# A nanobody interface with a bacterial putative pre-16S rRNA nuclease

The binder covers a mixed surface on a bacterial putative pre-16S rRNA nuclease: strands bearing tyrosines and aspartates, a neighbouring loop, and an arginine-rich helical stretch near the C-terminus. The binder is a 124-residue nanobody with three binding loops, CDR1 to CDR3. All structures and binding effects here are computed predictions, not experimental findings.

Target sequence: MQEQPRILALDVGTKTIGVAVSDPLGITAQAVETIRRQSVTQDLAQLQRLVQLYNPERFVVGYPLSMSGAPGPQAQFVETFVEHLRGLELPIDYIDERLTTKQAATALIATGMRRDKRKAVIDQQAAVLILQSYLDRRSRRQAAPDAHQEP

Starting nanobody: QVQLQESGGGLVQAGGSLKLSCTASGLINNILQMGWFRQIARKKREFVASIQFIGGRTNYLDSVKGRFIISRDDAKNTLYLQMNSLKPEDTAVYYCAAGLIQTIDLGVEEFDYWGQGTQVTVSS

Co-folded model of the target and the binder:
Amino acid sequence: MQEQPRILALDVGTKTIGVAVSDPLGITAQAVETIRRQSVTQDLAQLQRLVQLYNPERFVVGYPLSMSGAPGPQAQFVETFVEHLRGLELPIDYIDERLTTKQAATALIATGMRRDKRKAVIDQQAAVLILQSYLDRRSRRQAAPDAHQEP
Amino acid sequence: QVQLQESGGGLVQAGGSLKLSCTASGLINNILQMGWFRQIARKKREFVASIQFIGGRTNYLDSVKGRFIISRDDAKNTLYLQMNSLKPEDTAVYYCAAGLIQTIDLGVEEFDYWGQGTQVTVSS
């Protein structure tokens, strides 16, 4: 059994940053904390502390797309924060947070979870959902044979 | 859910130019990066160029830097690869690729959708 490098996922909001981390096996996303935003310098100091604690290989950031697929109203805000985040010198991946929410909702429906419980999970754990979708996608790609040459 | 269709391949003499196009259709609203890969006979697909949709950063295989230019036209949902100063070693099938995650990693595994490929042949 081989431990995997950790991944930190961020749900960057105007007032808070939700944080999740991959488990040591890289299979499940776990909630870490919610940073209450104060200033860019203080926010980055909190993220630097989490980097020292988990030693992650990268950040994953949810990107707010509109229903049409164009950048949503908060996209510039997220991009501006991410430019500061690059100062921590880790790779930064983006994933569409609409797809993350939709994929999680679909999976929860398949398990028979009640609608009110699904909404509560999604609203409370956005960073976890972002990271879980990222991990699930990466797991599917790694399990598949090298078949990218087929038509 | 996403379909990619390449065009613009063909036969060209060394030193010449070609412009490849890749039109995306279907559920394209969540694509965050696109790129070009090529496959030389009996070898694995090789990264050629990519463009990240957030921020517009481009990446190039070292051997094509300065000769190839990637660009996109959002209104037409079309990715381009301008290939200048072509060499016989550029002969390959060129594939358009699109990804749902924007990442600095450049491997085939970082792209979710693929075109059928277009042949580029550069004669000496």

Numbering runs sequentially along each chain, without an antibody scheme. Every mutation is in the binder, and each mutant is built on and compared with the best design so far.

## The interface rim and CDR3

The first mutant combines Phe53Lys in CDR2 with Val108Pro in CDR3. Neither original residue has a steady contact with the target. Predicted affinity rises, and both mutations are carried forward. Lys53 hydrogen-bonds to the backbone of target Gly69, while Pro108 grazes target His148. The long, flexible lysine may supply a polar link that phenylalanine cannot, although the two mutations are not separated.

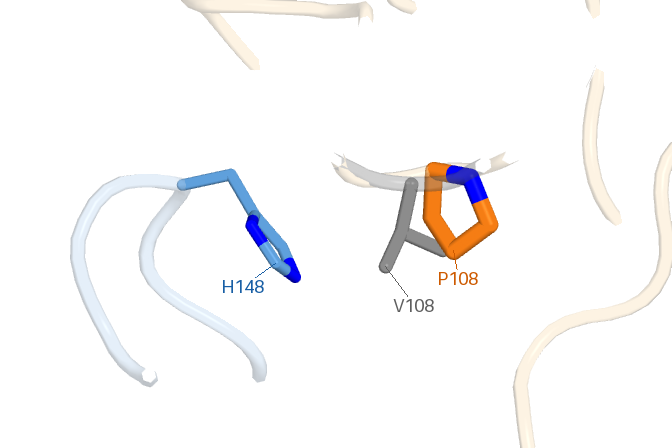
Val108Pro near target His148, with the old side chain gray, the new one orange and target residues blue. These views use one predicted model apiece and draw its polar contacts as dashes; the text counts only contacts that most of the models share.

Gln102Tyr and Ile104Arg alter the middle of CDR3. Gln102 lies against target Tyr94 and hydrogen-bonds with it backbone to backbone, and Ile104 brushes target Pro91 and Asp93. The binder is now predicted to bind far less readily. No reliable bound arrangement emerges, so contacts cannot explain the loss.

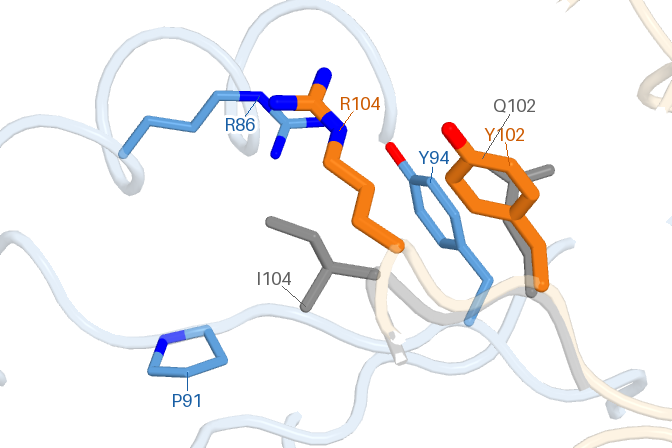
Gln102Tyr and Ile104Arg with target Arg86, Pro91 and Tyr94.

The next CDR3 pair is Ile101Pro and Phe111His. Ile101 nestles among target Asp93, Ile95, Tyr134 and Arg137, whereas Phe111 only skims that arginine. The binder bearing them is predicted to fall far short of the best design so far. Its placement is uncertain, but proline may distort the backbone beside binder Gln102 and cover less nonpolar surface.

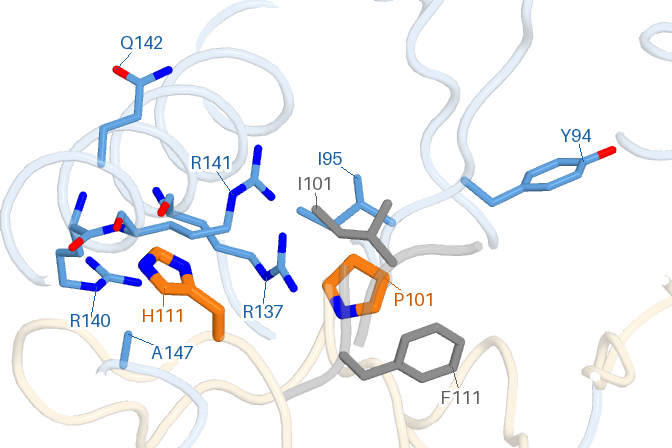
Ile101Pro and Phe111His laid onto the earlier design's pose, with target residues including Tyr94, Ile95, Arg137 and Arg141.

Thr103Ile replaces a residue that hydrogen-bonds to target Arg58 and Asp93, and Pro108Lys one that grazes target His148. Given these mutations, the binder is expected to bind much worse. Ile103 makes only glancing contact with target Ile92 and Asp93, and Lys108 finds no steady partner. The salt bridge from binder Asp105 to target Arg58 also disappears. Losing the threonine hydroxyl probably unsettles this polar cluster, despite new backbone bonds elsewhere.

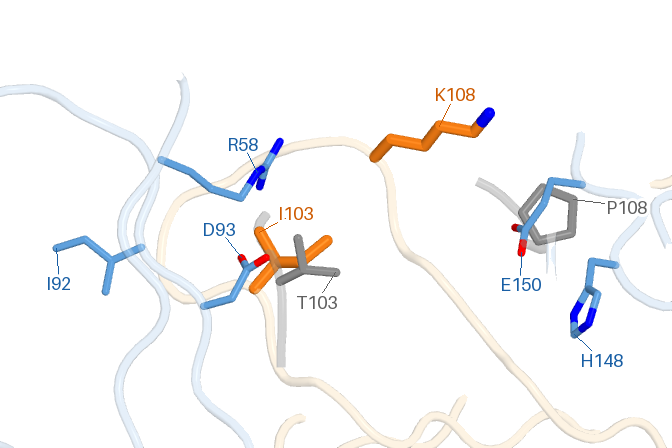
Thr103Ile and Pro108Lys with target Arg58, Ile92, Asp93, His148 and Glu150.

Thr103Arg and Pro108His change the same positions, again starting from the threonine's hydrogen bonds and the proline's light touch. Predicted affinity is about level, and neither is kept. Arg103 forms a salt bridge with target Asp93 but approaches the like charge of target Arg58, while His108 makes no lasting contact. Attraction and repulsion may roughly cancel.

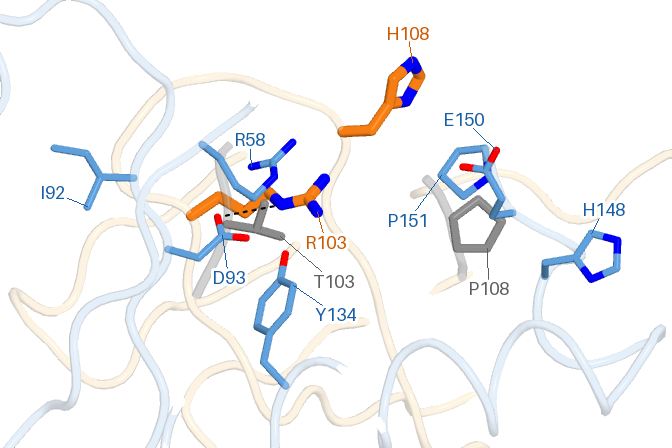
Thr103Arg and Pro108His with target residues including Arg58, Asp93 and His148.

## The strand surface around target Tyr94 and Asp96

Ile54Tyr in CDR2 is paired with Phe111Trp. Ile54 rests against target Tyr63, Glu79 and Tyr94, and Phe111 skims target Arg137. The resulting binder is predicted to bind much less readily. Tyr54 contacts target Tyr63 and Leu65 but leaves Glu79 and Tyr94, and Trp111 touches the target only lightly. The tyrosine ring may fit poorly where the compact, branched isoleucine sits.

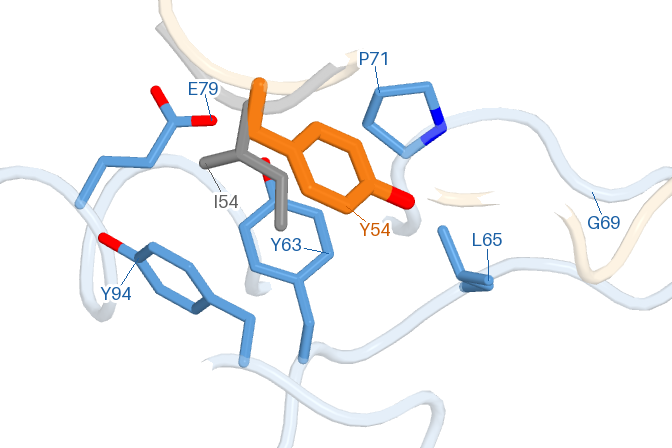
Ile54Tyr with target residues including Tyr63, Leu65, Glu79 and Tyr94.

Leu32Asn in CDR1 comes with Pro108Tyr. Leu32 lies against target Tyr94 and Ile95, and Pro108 sits at the edge of target His148. This mutant is predicted to underperform the best design so far by a wide margin. The complex cannot be modelled with confidence. A polar amide is plausibly a poor substitute for leucine on this hydrophobic patch, though Tyr108 may contribute.

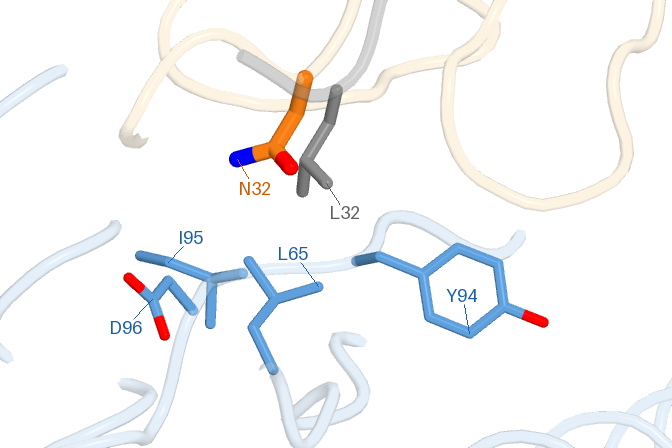
Leu32Asn with target Leu65, Tyr94, Ile95 and Asp96.

Asn30Ser in CDR1 accompanies Glu110Ala in CDR3. Asn30 loosely contacts target Leu65, Asp96, Arg98 and Leu99. Glu110 has a backbone hydrogen bond to target Arg137 and a salt bridge with target Arg141. With this pair, the binder is expected to bind better, and both mutations are retained. Ser30 settles against target Asp96 and hydrogen-bonds to it and to Arg98. Ala110 has no steady contact, and binder Asp112 loses its salt bridge with target Arg137. The small hydroxyl's fit may outweigh these losses.

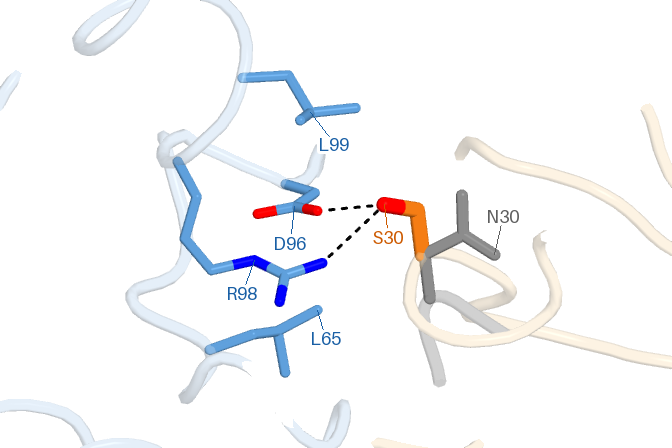
Asn30Ser with target Leu65, Asp96, Arg98 and Leu99.

Ser30Phe is combined with Ile101Pro. Ser30 bonds to target Asp96 and Arg98, and Ile101 contacts target Asp93, Ile95, Tyr134 and Arg137. Predicted affinity falls. The binder shifts, with Phe30 lying against target Asp96, Arg98 and Leu99 without hydrogen bonds, and Pro101 retaining only Tyr134 and Arg137. Binder Asn29 also leaves the target loop. Either the lost polar bonds or the reduced strand contact could be responsible.

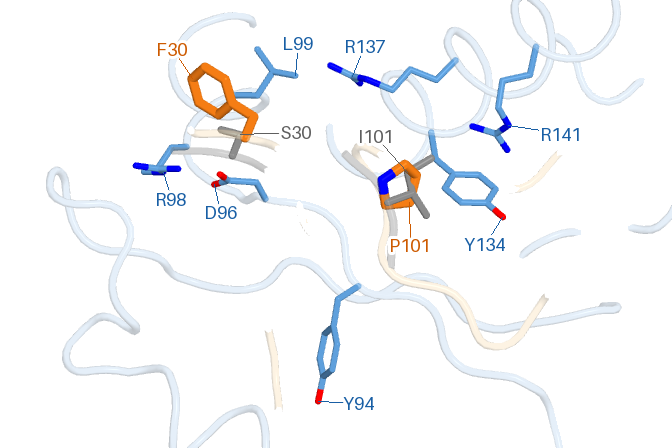
Ile101Pro and Ser30Phe with target residues including Asp96, Arg98, Tyr134 and Arg137.

Ile54Tyr next appears with Asp105Met. Ile54 contacts target Tyr63, Glu79 and Tyr94, while Asp105 forms a salt bridge with target Arg58. The binder is predicted to engage the target far less readily. No dependable pose is obtained. Methionine cannot pair with the arginine's charge, but the tyrosine is an equally plausible cause.

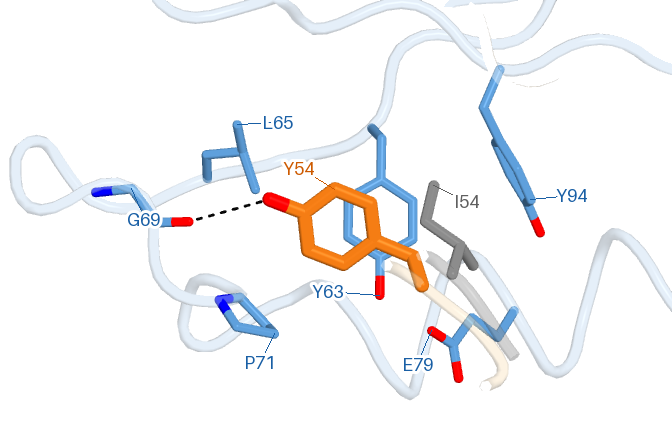
Ile54Tyr with target residues including Tyr63, Pro71, Glu79 and Tyr94.

Ile54Leu and Ile101Thr replace the isoleucines seated at target Tyr63, Glu79 and Tyr94 and at target Asp93, Ile95, Tyr134 and Arg137, respectively. The binder bearing them is predicted to trail the best design so far badly. Leu54 loses target Glu79, and Thr101 loses target Ile95 and Arg137. Side-chain shape may matter at the first site and nonpolar bulk at the second.

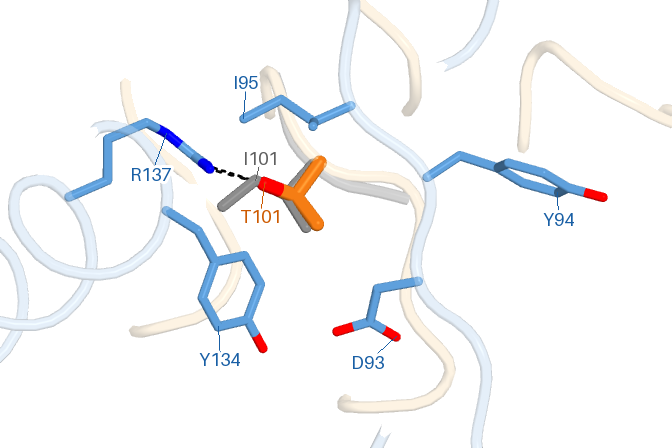
Ile101Thr with target Asp93, Tyr94, Ile95, Tyr134 and Arg137.

## The target's Gly69 loop and C-terminal arginines

Asn29Ile in CDR1 is paired with Ile104Met. Asn29 hydrogen-bonds to the backbone of target Met67 and lies against Ser68 and Gly69, while Ile104 brushes target Pro91 and Asp93. Given these changes, the binder is expected to bind worse. Ile29 keeps the Ser68 and Gly69 contacts and adds target Arg98, but forms no hydrogen bond. Met104 only grazes target Asp93. The target loop may prefer a polar neighbour, although the methionine could also carry a cost.

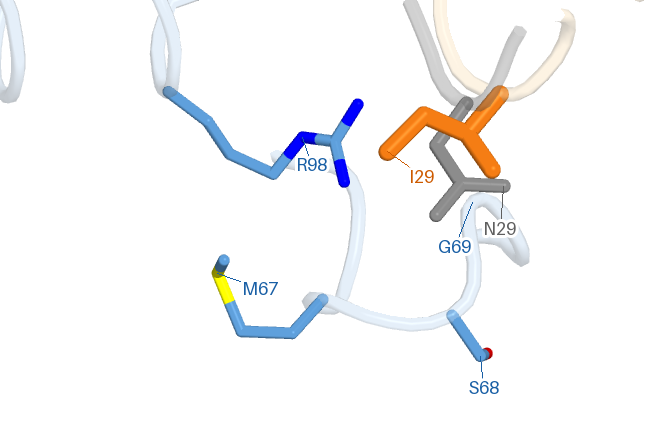
Asn29Ile with target Met67, Ser68, Gly69 and Arg98.

Lys53Arg and Asp105Glu both preserve charge. Lys53 bonds to the backbone of target Gly69, and Asp105 pairs with target Arg58. Predicted affinity is essentially unchanged, and the mutant is set aside. Both interactions survive, suggesting that these sites tolerate a longer side chain of similar chemistry. Elsewhere, CDR3 gains backbone bonds to target Arg137, while binder Asn29 and Thr103 lose their bonds to target Met67 and Arg58, respectively.

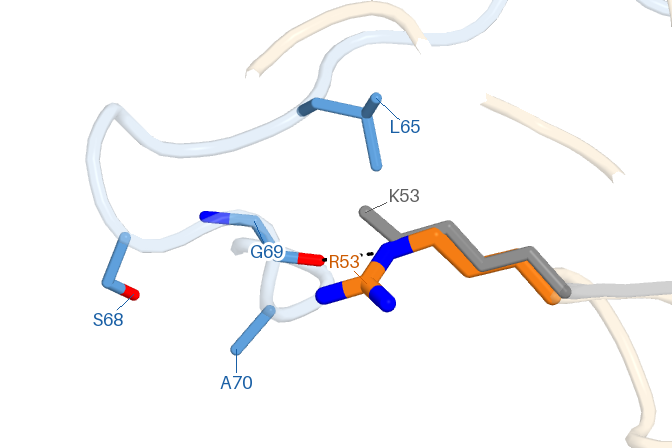
Lys53Arg with target Leu65, Ser68, Gly69 and Ala70.

Ile101Tyr and Asp112Trp put aromatic rings into CDR3. Ile101 spans target Asp93, Ile95, Tyr134 and Arg137, and Asp112 lightly touches target Arg137 and Arg141. The binder is now predicted to bind far less readily. Its pose shifts, leaving Tyr101 against only target Ile95 and Tyr134, while Trp112 lies against both arginines. The added bulk may push the binder out of its seat.

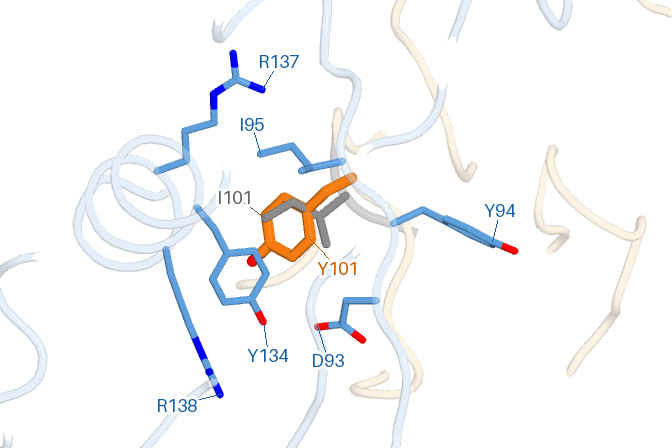
Ile101Tyr with target residues including Asp93, Ile95, Tyr134 and Arg137.

Ile104Pro and Pro108Ile move a proline along CDR3. Ile104 brushes target Pro91 and Asp93, and Pro108 by now has no steady contact. The binder bearing this pair is predicted to outperform the best design so far, and takes its place. Pro104 rests against target Pro91. Ile108 contacts target Gln149 and hydrogen-bonds through its backbone to target Arg141, while the backbones of binder Glu109 and Ala110 bond to target Arg137. Together, the mutations may shape CDR3 so that its main chain meets the arginines.

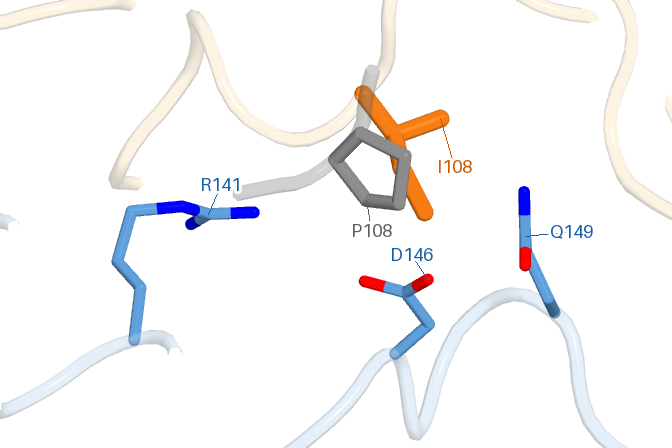
Pro108Ile with target Arg141, Asp146 and Gln149.

## The surface beneath CDR1 and CDR2

Ser30Ala removes the hydroxyl of a residue bonded to target Asp96 and Arg98, and Ile54Thr shortens the side chain against target Tyr63, Glu79 and Tyr94. With both, the binder is expected to bind worse. Ala30 still touches target Asp96 but makes no hydrogen bonds, and Thr54 no longer reaches target Glu79. Binder Thr103 also loses its bond to target Arg58. Each smaller side chain probably gives up something useful.

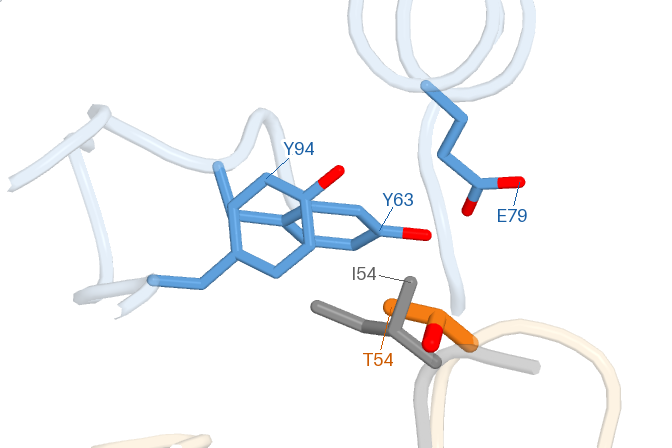
Ile54Thr with target Tyr63, Glu79 and Tyr94.

Leu32Tyr is combined with Lys53Trp. Leu32 contacts target Leu65, Tyr94 and Ile95, and Lys53 bonds to the backbone of target Gly69. Predicted affinity drops sharply. Tyr32 makes broader contact, reaching target Asp96 and bonding to the backbone of target Tyr63, but binder Ser30 loses its hold on Asp96. Trp53 has no steady partner. The tyrosine may crowd out the serine, compounding the loss of the lysine's bond.

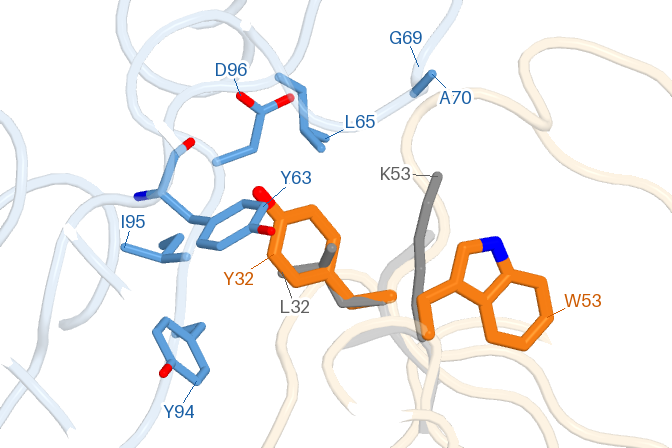
Leu32Tyr and Lys53Trp with target residues including Tyr63, Gly69, Tyr94 and Asp96.

Asn29Asp is paired with Phe111Tyr. Asn29 bonds to the backbone of target Met67 beside Ser68 and Gly69, and the Phe111 backbone now bonds to target Arg141. The binder is predicted to bind about as before, and the pair is not adopted. Asp29 stays against target Ser68 and Gly69 without the hydrogen bond, while Tyr111 only skims target Arg137 and Arg141. Neither lost bond appears essential.

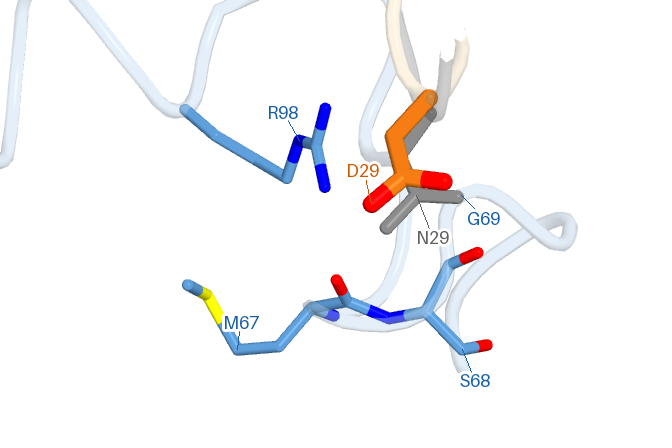
Asn29Asp with target Met67, Ser68, Gly69 and Arg98.

## The complete interface

The best design overall carries Asn30Ser, Phe53Lys, Ile104Pro, Val108Ile and Glu110Ala. It is predicted to bind far better than the starting nanobody, with a confidently modelled interface.

Final nanobody: QVQLQESGGGLVQAGGSLKLSCTASGLINSILQMGWFRQIARKKREFVASIQKIGGRTNYLDSVKGRFIISRDDAKNTLYLQMNSLKPEDTAVYYCAAGLIQTPDLGIEAFDYWGQGTQVTVSS

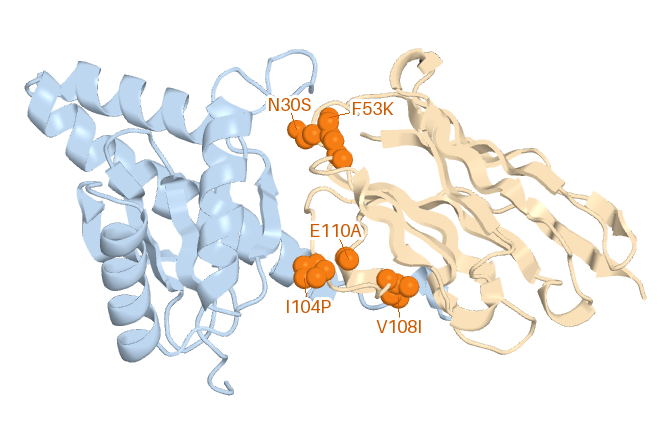
The final complex, with the target pale blue, the binder pale orange and side chains that differ from the start shown as orange spheres.

Because the mutations come in pairs, preferences at single positions remain inferences. The predictions favor aliphatic side chains at the core: binder Leu32 and Ile54 around target Tyr94, and binder Ile101 between target Ile95 and Tyr134. Every mutant altering one of these is predicted to bind worse, whether the replacement is aromatic, polar, proline or even leucine. Binder Gln102 adds a backbone link to target Tyr94.

Around that core, the predictions favor matched polar groups. These are a small hydroxyl at binder position 30 for target Asp96 and Arg98, lysine or arginine at 53 for the target Gly69 backbone, and asparagine or aspartate at 29. Near target Arg58 and Asp93, they favor a polar residue at binder position 103 and an acid at 105. Binder Pro104 and Ile108 accompany a CDR3 whose backbone engages target Arg137 and Arg141, with no need for an acid at binder position 110. The changes to avoid are reshaping the aliphatic core and replacing these polar partners with hydrophobic side chains, even when a larger residue touches more of the target.